Biochemist: What is the target, and what do we start from?

Structural biologist: The target is the chaperone NapD from Rhodocyclales: MNTTASEAISISSLIVGAQPAKAAAVRASLGTLAGVEVHAVTEDGRMIVTVEAASDDATVQAFETIRRLPGVLSAAMVYHRYESDPDGEV

The starting minibinder is: GNKKKLKVRLNTYLAIVNKETGIELRFESPEGIVSSFEEAKKVVEEAFEDNRDILKKYLDVEDKDLDLAFEAELKKIKKRFEELEKKLKNQ

Structure prediction before any mutation:
């Protein structure tokens, strides 16, 4: 018996820019967010981040949370939603 | 062909917020269907390349920053497609 529900996941990459004095606090805050991973801090103090979420709403919520963190000056997200059907036929 | 294949619908969005300049931009790219990690990689690569100039213009970022973001995303996508391919084989 096959499940009839499609599977969806969103995988996003973000570049987050922060005030220098707040960068450590921003990075710590990012580490507390579900599905969020800091991959690198660049020489210019930007953070390379991925967000993995089960819905578009969760992805948007994560982006809005991140851009509003104290000390965040900028955020850019390239967001991809992957929706799959098992076996292409139902 | 008669073999089962992955079908993954892929939607692309871009969002840019820069509080220092007041820029807020949002774009949605056309949907696509991919059947493998390699096809998904191509779609994601095109999304980064299509938006590279806009990202550099509105965010003070360099090509190396964008390349790191792309590589980080591909790492996650590769693991996802490995999971999907395993599920397809378990029928």
């Amino acid at each position: 018996m096959n499940t009839t529900a499609s599977e969806a996941i969103s995988i996003s990459s973000l570049i987050v820019g922060a005030q220098p004095a707040k960068a450590a606090a921003v990075r710590a805050s990012l580490g507390t967010l579900a599905g969020v991973e800091v991959h690198a801090v660049t020489e210019d103090g930007r953070m390379i981040v991925t967000v993995e979420a089960a819905s578009d709403d969760a992805t948007v919520q994560a982006f809005e949370t991140i851009r509003r963190l104290p000390g965040v000056l900028s955020a850019a997200m390239v967001y991809h939603r992957y929706e799959s059907d098992p076996d292409g036929e139902v | 062909g008669n073999k089962k294949k992955l079908k993954v619908r892929l939607n692309t969005y871009l969002a840019i917020v820069n509080k220092e300049t007041g820029i807020e931009l949002r774009f949605e790219s056309p949907e696509g269907i991919v059947s493998s990690f390699e096809e998904a990689k191509k779609v994601v690569e095109e999304a980064f390349e299509d938006n590279r100039d806009i990202l550099k213009k509105y965010l003070d970022v360099e090509d190396k920053d964008l390349d790191l973001a792309f590589e980080a995303e591909l790492k996650k996508i590769k693991k996802r497609f490995e999971e999907l391919e395993k599920k397809l084989k378990n029928q």

The binder's first strand pairs with the target strand running through M77, Y79 and R81, while its second helix lies across target I11, S13 and I15. All structures and effects here come from computation, not experiment.

Biochemist: The first variant makes the binder edits K4->Y, L10->F, N18->I and L68->V. What do the original residues touch?

Structural biologist: K4 meets target D87, L10 target H80 and Y82, N18 target S74, and L68 target I48. The modelled interface deteriorates sharply, leaving no reliable pose. Phenylalanine may be too bulky at position 10, but no edit is isolated.

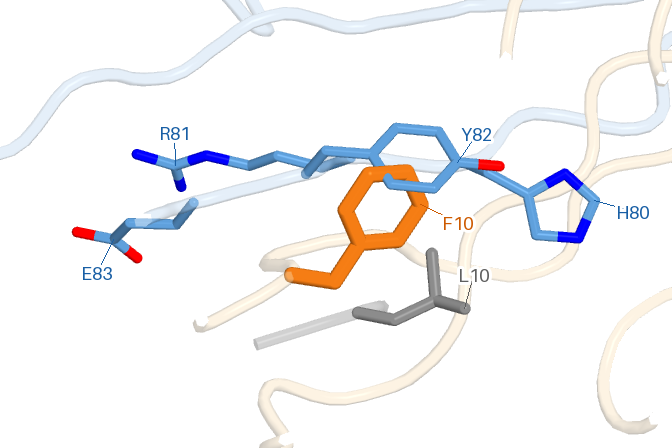
L10->F overlaid on the parent's pose near target H80 and Y82, with the old side chain gray, the new one orange and target residues blue. Here and below, any dashes link polar atoms that lie close in one sampled model; some don't hold up in repeat predictions, and the text doesn't count them.

Biochemist: What about V8->M, L10->D, L55->V and Q91->H?

Structural biologist: V8 rests against target Y82 and S84, beside L10; L55 grazes target A76, and Q91 has no lasting contact. The set is predicted to destabilize the complex greatly, and the binder's placement becomes uncertain. Burying aspartate against aromatic rings could be costly.

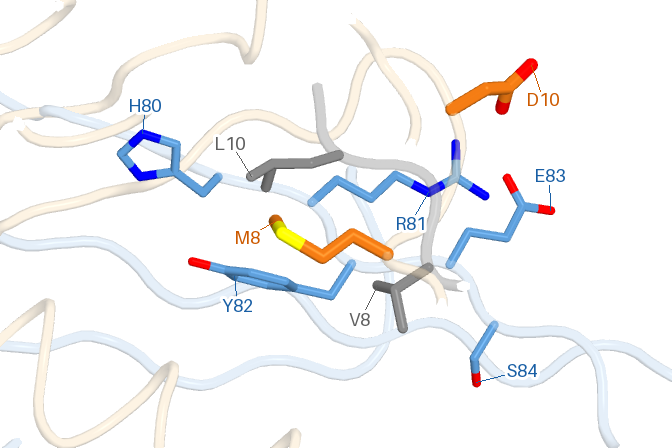
L10->D and V8->M overlaid on the parent's pose, beside target H80, Y82 and S84.

Biochemist: And V8->I, T12->V, Y13->K and L84->T?

Structural biologist: Besides V8's contacts, T12 hydrogen-bonds to target H80, Y13 lies against target Y79, and L84 touches target S84. The modelled interaction gets weaker. K13 gains a salt bridge to target D56, but V12 lacks the hydroxyl for H80, and binder L10 and I77 lose target Y82. Those losses may outweigh the gain.

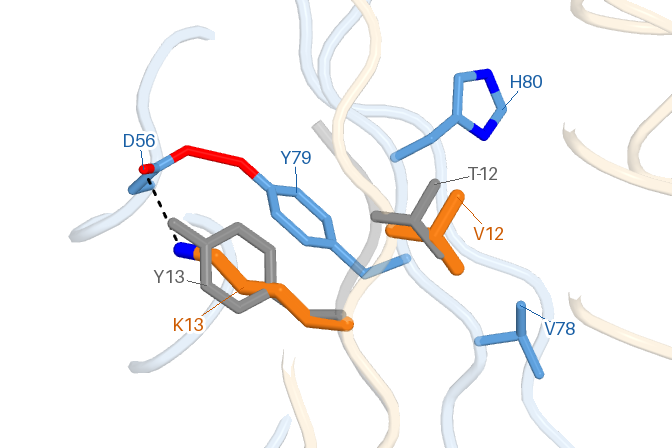
Y13->K and T12->V with target D56, Y79 and H80.

Biochemist: What happens with V8->N and A72->Q?

Structural biologist: V8 covers target Y82, and A72 sits against target H39. The modelled interaction gets much weaker, with no trustworthy pose. Asparagine suits strands poorly, and glutamine might crowd H39; either could be responsible.

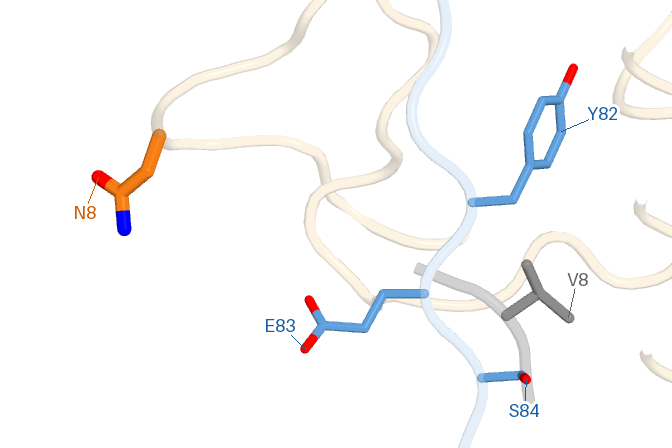
V8->N overlaid on the parent's pose near target Y82 and S84.

Biochemist: Next come K4->S, F48->L, L59->S and E73->Q.

Structural biologist: K4, F48 and L59 touch target D87, V78 and A76 respectively, and E73 hydrogen-bonds to target S13 and H80. The modelled interface is about as good as before, so the parent stays. Q73 keeps those bonds and reaches the backbone of target I11, perhaps offsetting contacts shed by the smaller residues.

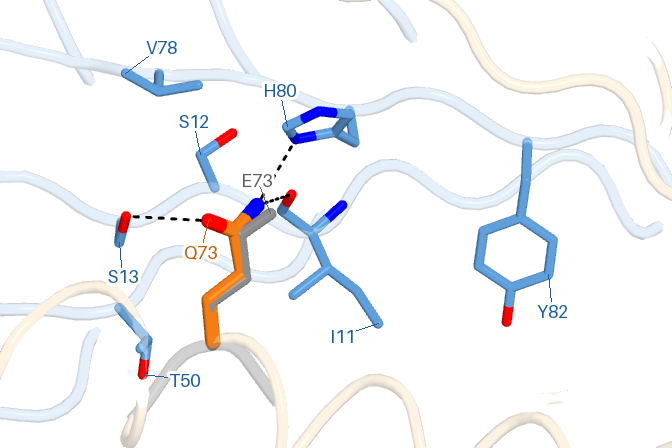
E73->Q among target I11, S13 and H80.

Biochemist: And L59->I with E73->H?

Structural biologist: L59 leans on target A76, while E73 bridges target S13 and H80. The pair is predicted to stabilize the complex and becomes the parent. I59 keeps A76. H73 preserves the hydrogen bonds and adds contact with target I11 and S12, so its ring plausibly fills this polar site more fully.

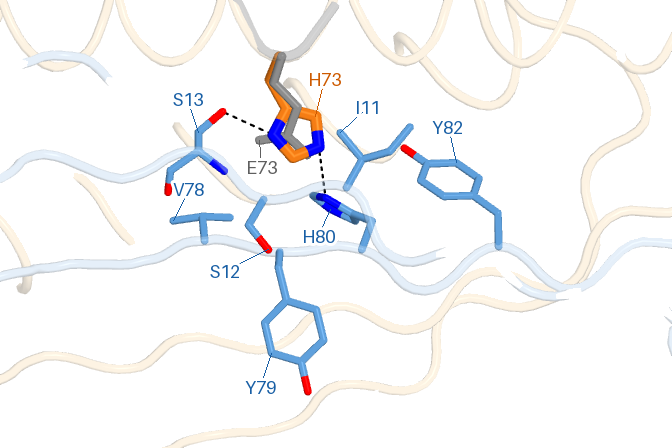
E73->H with target I11, S12, S13 and H80.

Biochemist: What do L10->A and E24->M do?

Structural biologist: L10 spans target H80 and Y82, and E24 forms a salt bridge with target R67. The modelled interface deteriorates. Alanine no longer reaches H80 and methionine cannot pair with a charge; both losses probably matter.

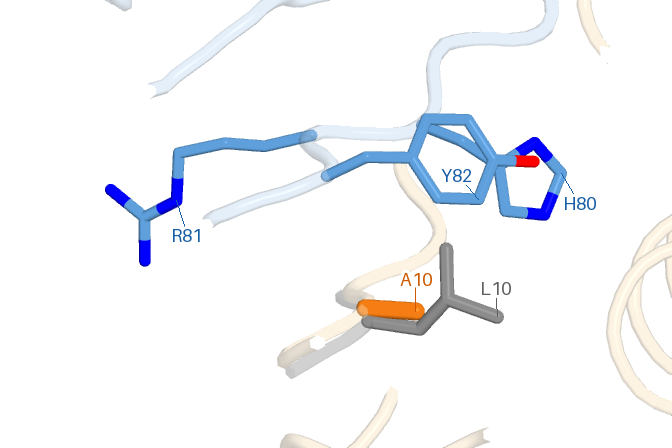
L10->A beside target H80 and Y82.

Biochemist: Then A15->I, L55->W, H73->Q and R80->Y?

Structural biologist: A15 touches target F63 and M77, L55 brushes target A76 and V78, H73 bonds to target S13 and H80, and R80 pairs with target E7. Predicted stability hardly moves, and the parent stays. Q73 retains those hydrogen bonds. Closer contact of W55 with target V78 and Y80 with target Y82 may balance the lost salt bridge.

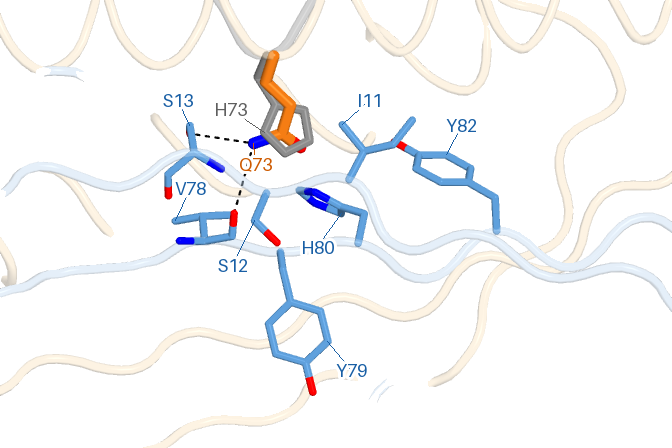
H73->Q with target S13, V78 and H80.

Biochemist: How about R9->Y, R26->Q, A40->K and I77->V?

Structural biologist: R9 pairs through its backbone with target E83, R26 forms a salt bridge with target E64, A40 has no regular partner, and I77 touches target I11 and Y82. The modelled interaction gets weaker. The E83 and E64 links vanish, V77 misses Y82, and binder H73 loses its bond to target H80, suggesting a broadly loosened fit.

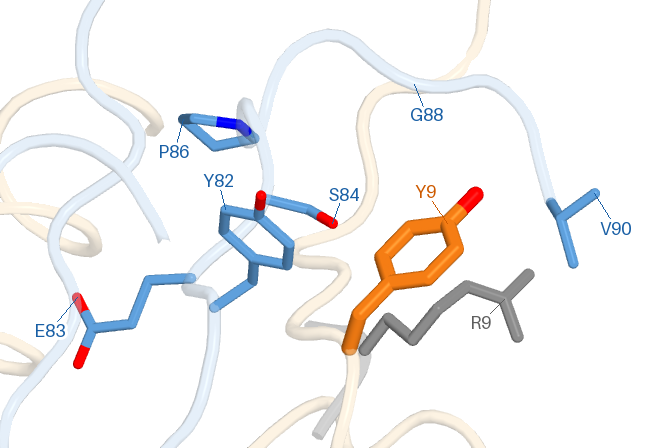
R9->Y near target Y82, E83 and S84.

Biochemist: What of N11->Q, A15->M, D65->L and A69->Q?

Structural biologist: N11 pairs with the backbone of target R81, A15 meets target F63 and M77, D65 forms a salt bridge with target R46, and A69 touches target S13 and I15. The modelled interface improves, and this becomes the parent. M15 extends to target V60, and L65 trades the salt bridge for contact with target I15 and I48. Q11 and Q69 add hydrogen bonds to target R81 and S13 respectively. Fuller coverage of nonpolar patches probably helps, though the credit is shared.

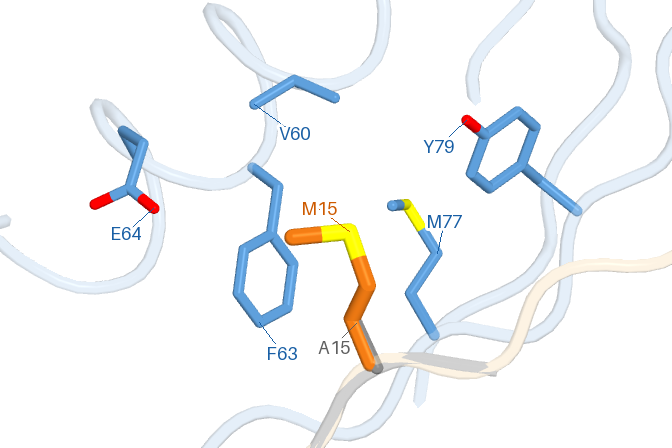
A15->M with target V60, F63 and M77.

Biochemist: Now L10->F, Q11->R, R26->Y and K76->R?

Structural biologist: L10 touches target Y82, Q11 bonds to target R81, and R26 pairs with target E64. K76 lies across target I11 and T50 and pairs with target E37. These edits are predicted to destabilize the complex. F10 and R11 only skim the target, Y26 loses E64, and R76 switches to target E52. Placing arginine beside R81 may disturb the strand pairing.

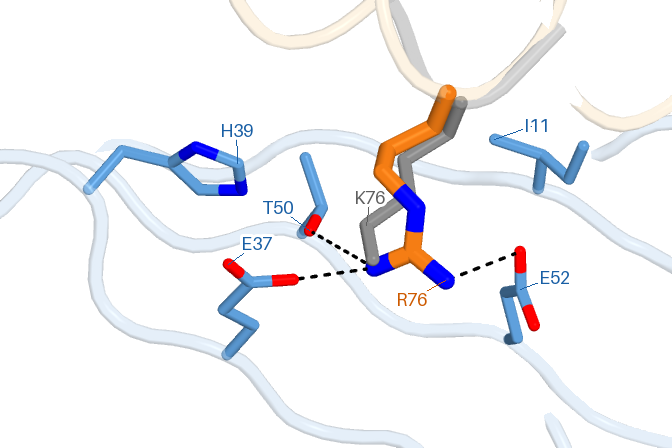
K76->R with target I11, E37, T50 and E52.

Biochemist: And L10->V, Y13->T, E20->Q and L66->I?

Structural biologist: L10 contacts target Y82, Y13 target Y79, and E20 target L73, while L66 grazes target I15. The modelled interaction gets stronger, making this the parent. V10 reaches target H80 as well as Y82; the other contacts scarcely change and explain little. Valine and threonine favor strands, so they may steady the pairing.

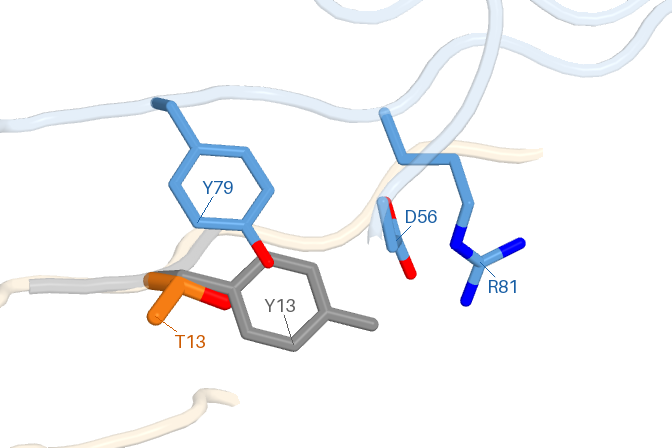
Y13->T beside target Y79 and R81.

Biochemist: What about D60->G and L68->M?

Structural biologist: D60's backbone bonds to target R46, and L68 rests on target I48. The modelled interaction is essentially unchanged, so the parent stays. Both contacts survive, presumably because one needs only backbone and the other accepts a similar hydrophobic side chain.

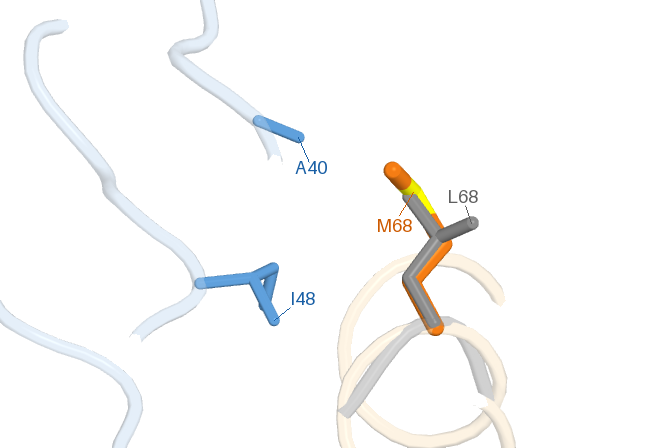
L68->M near target A40 and I48.

Biochemist: And K7->R with E62->S?

Structural biologist: K7 pairs with the backbone of target D85, and E62 has no persistent contact. Predicted stability stays level, and neither edit is kept. R7 adds a salt bridge to D85, which may be too exposed to contribute much.

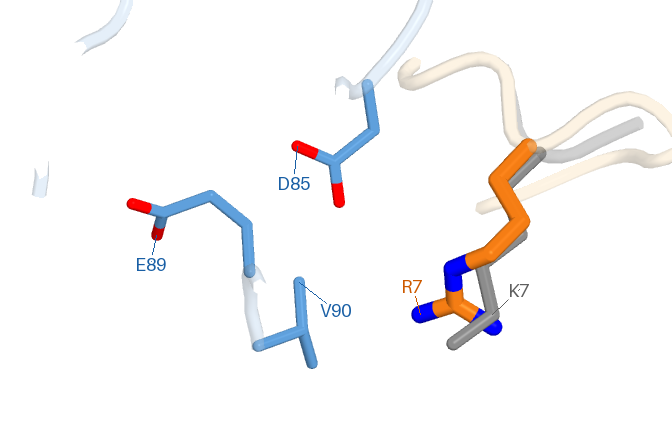
K7->R with target D85 and E89.

Biochemist: What follows from V8->Y, A47->Q, Q69->E and Q91->E?

Structural biologist: V8 touches target Y82, A47 brushes target H80, Q69 bonds to the side chain and backbone of target S13, and Q91 is free. The modelled interface deteriorates. Y8 gains contacts, but E69 loses the backbone bond, and binder M15 loses its packing with target V60 and M77. Glutamate lacks glutamine's donor group and may sit poorly beside target I15 and I48.

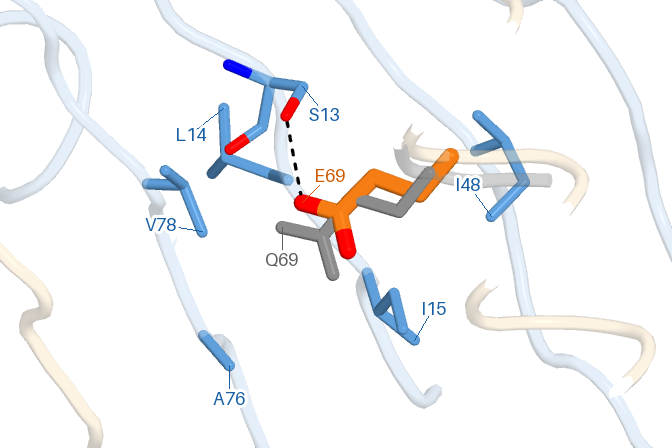
Q69->E among target S13, I15 and I48.

Biochemist: And K7->R, T13->F, I59->V and L65->E?

Structural biologist: K7 meets target D85, T13 target Y79, I59 target I15, R46 and A76, and L65 target I15, R46 and I48. The modelled interaction gets weaker. E65 pairs with R46 but approaches the like charge of target D44 and leaves I15 and I48; V59 also loses I15. Uncovering that patch is a likely cause, particularly since R7 appears earlier without harm.

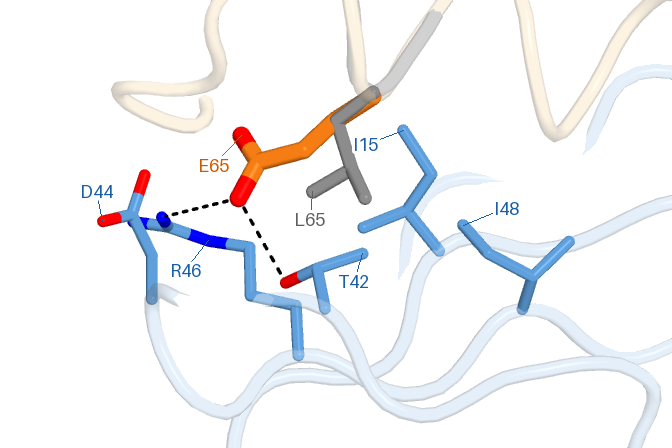
L65->E with target I15, D44, R46 and I48.

Biochemist: Which design is best overall?

Structural biologist: The one carrying L10->V, N11->Q, Y13->T, A15->M, E20->Q, L59->I, D65->L, L66->I, A69->Q and E73->H. Its modelled interaction is far stronger than the start's, with a confidently predicted interface: GNKKKLKVRVQTTLMIVNKQTGIELRFESPEGIVSSFEEAKKVVEEAFEDNRDILKKYIDVEDKLIDLQFEAHLKKIKKRFEELEKKLKNQ

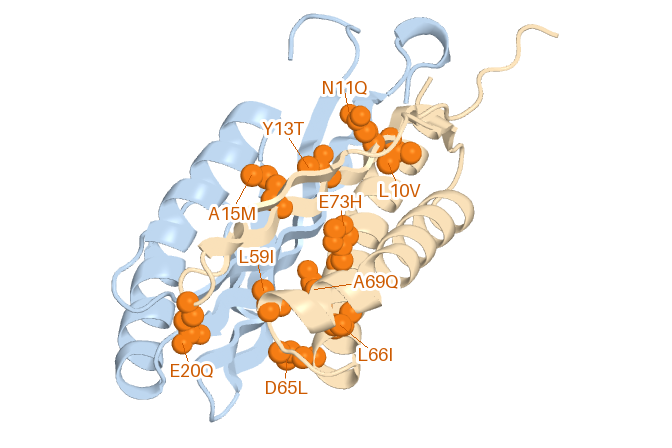
The final complex, with the target pale blue, the binder pale orange and side chains that differ from the start as orange spheres.

Biochemist: So what does this target want from a binder?

Structural biologist: The predictions favor an intact strand pairing, with binder V8 and V10 against target Y82, Q11 bonding to target R81, T12 to target H80, and threonine at 13. They favor hydrophobic coverage, from M15 at target V60, F63 and M77, and from I59 and L65 at target I15. Around target S13 and H80, they prefer uncharged hydrogen-bonding side chains such as Q69 and H73. The salt bridges from binder E24 to target R67 and binder K76 to target E37 look worth keeping.

They disfavor variants that replace V8, put aromatic, charged or tiny residues at 10, or place glutamate at 65 or 69, and an added salt bridge does not seem to repay lost packing. Because the edits come in groups, each of these preferences remains an inference.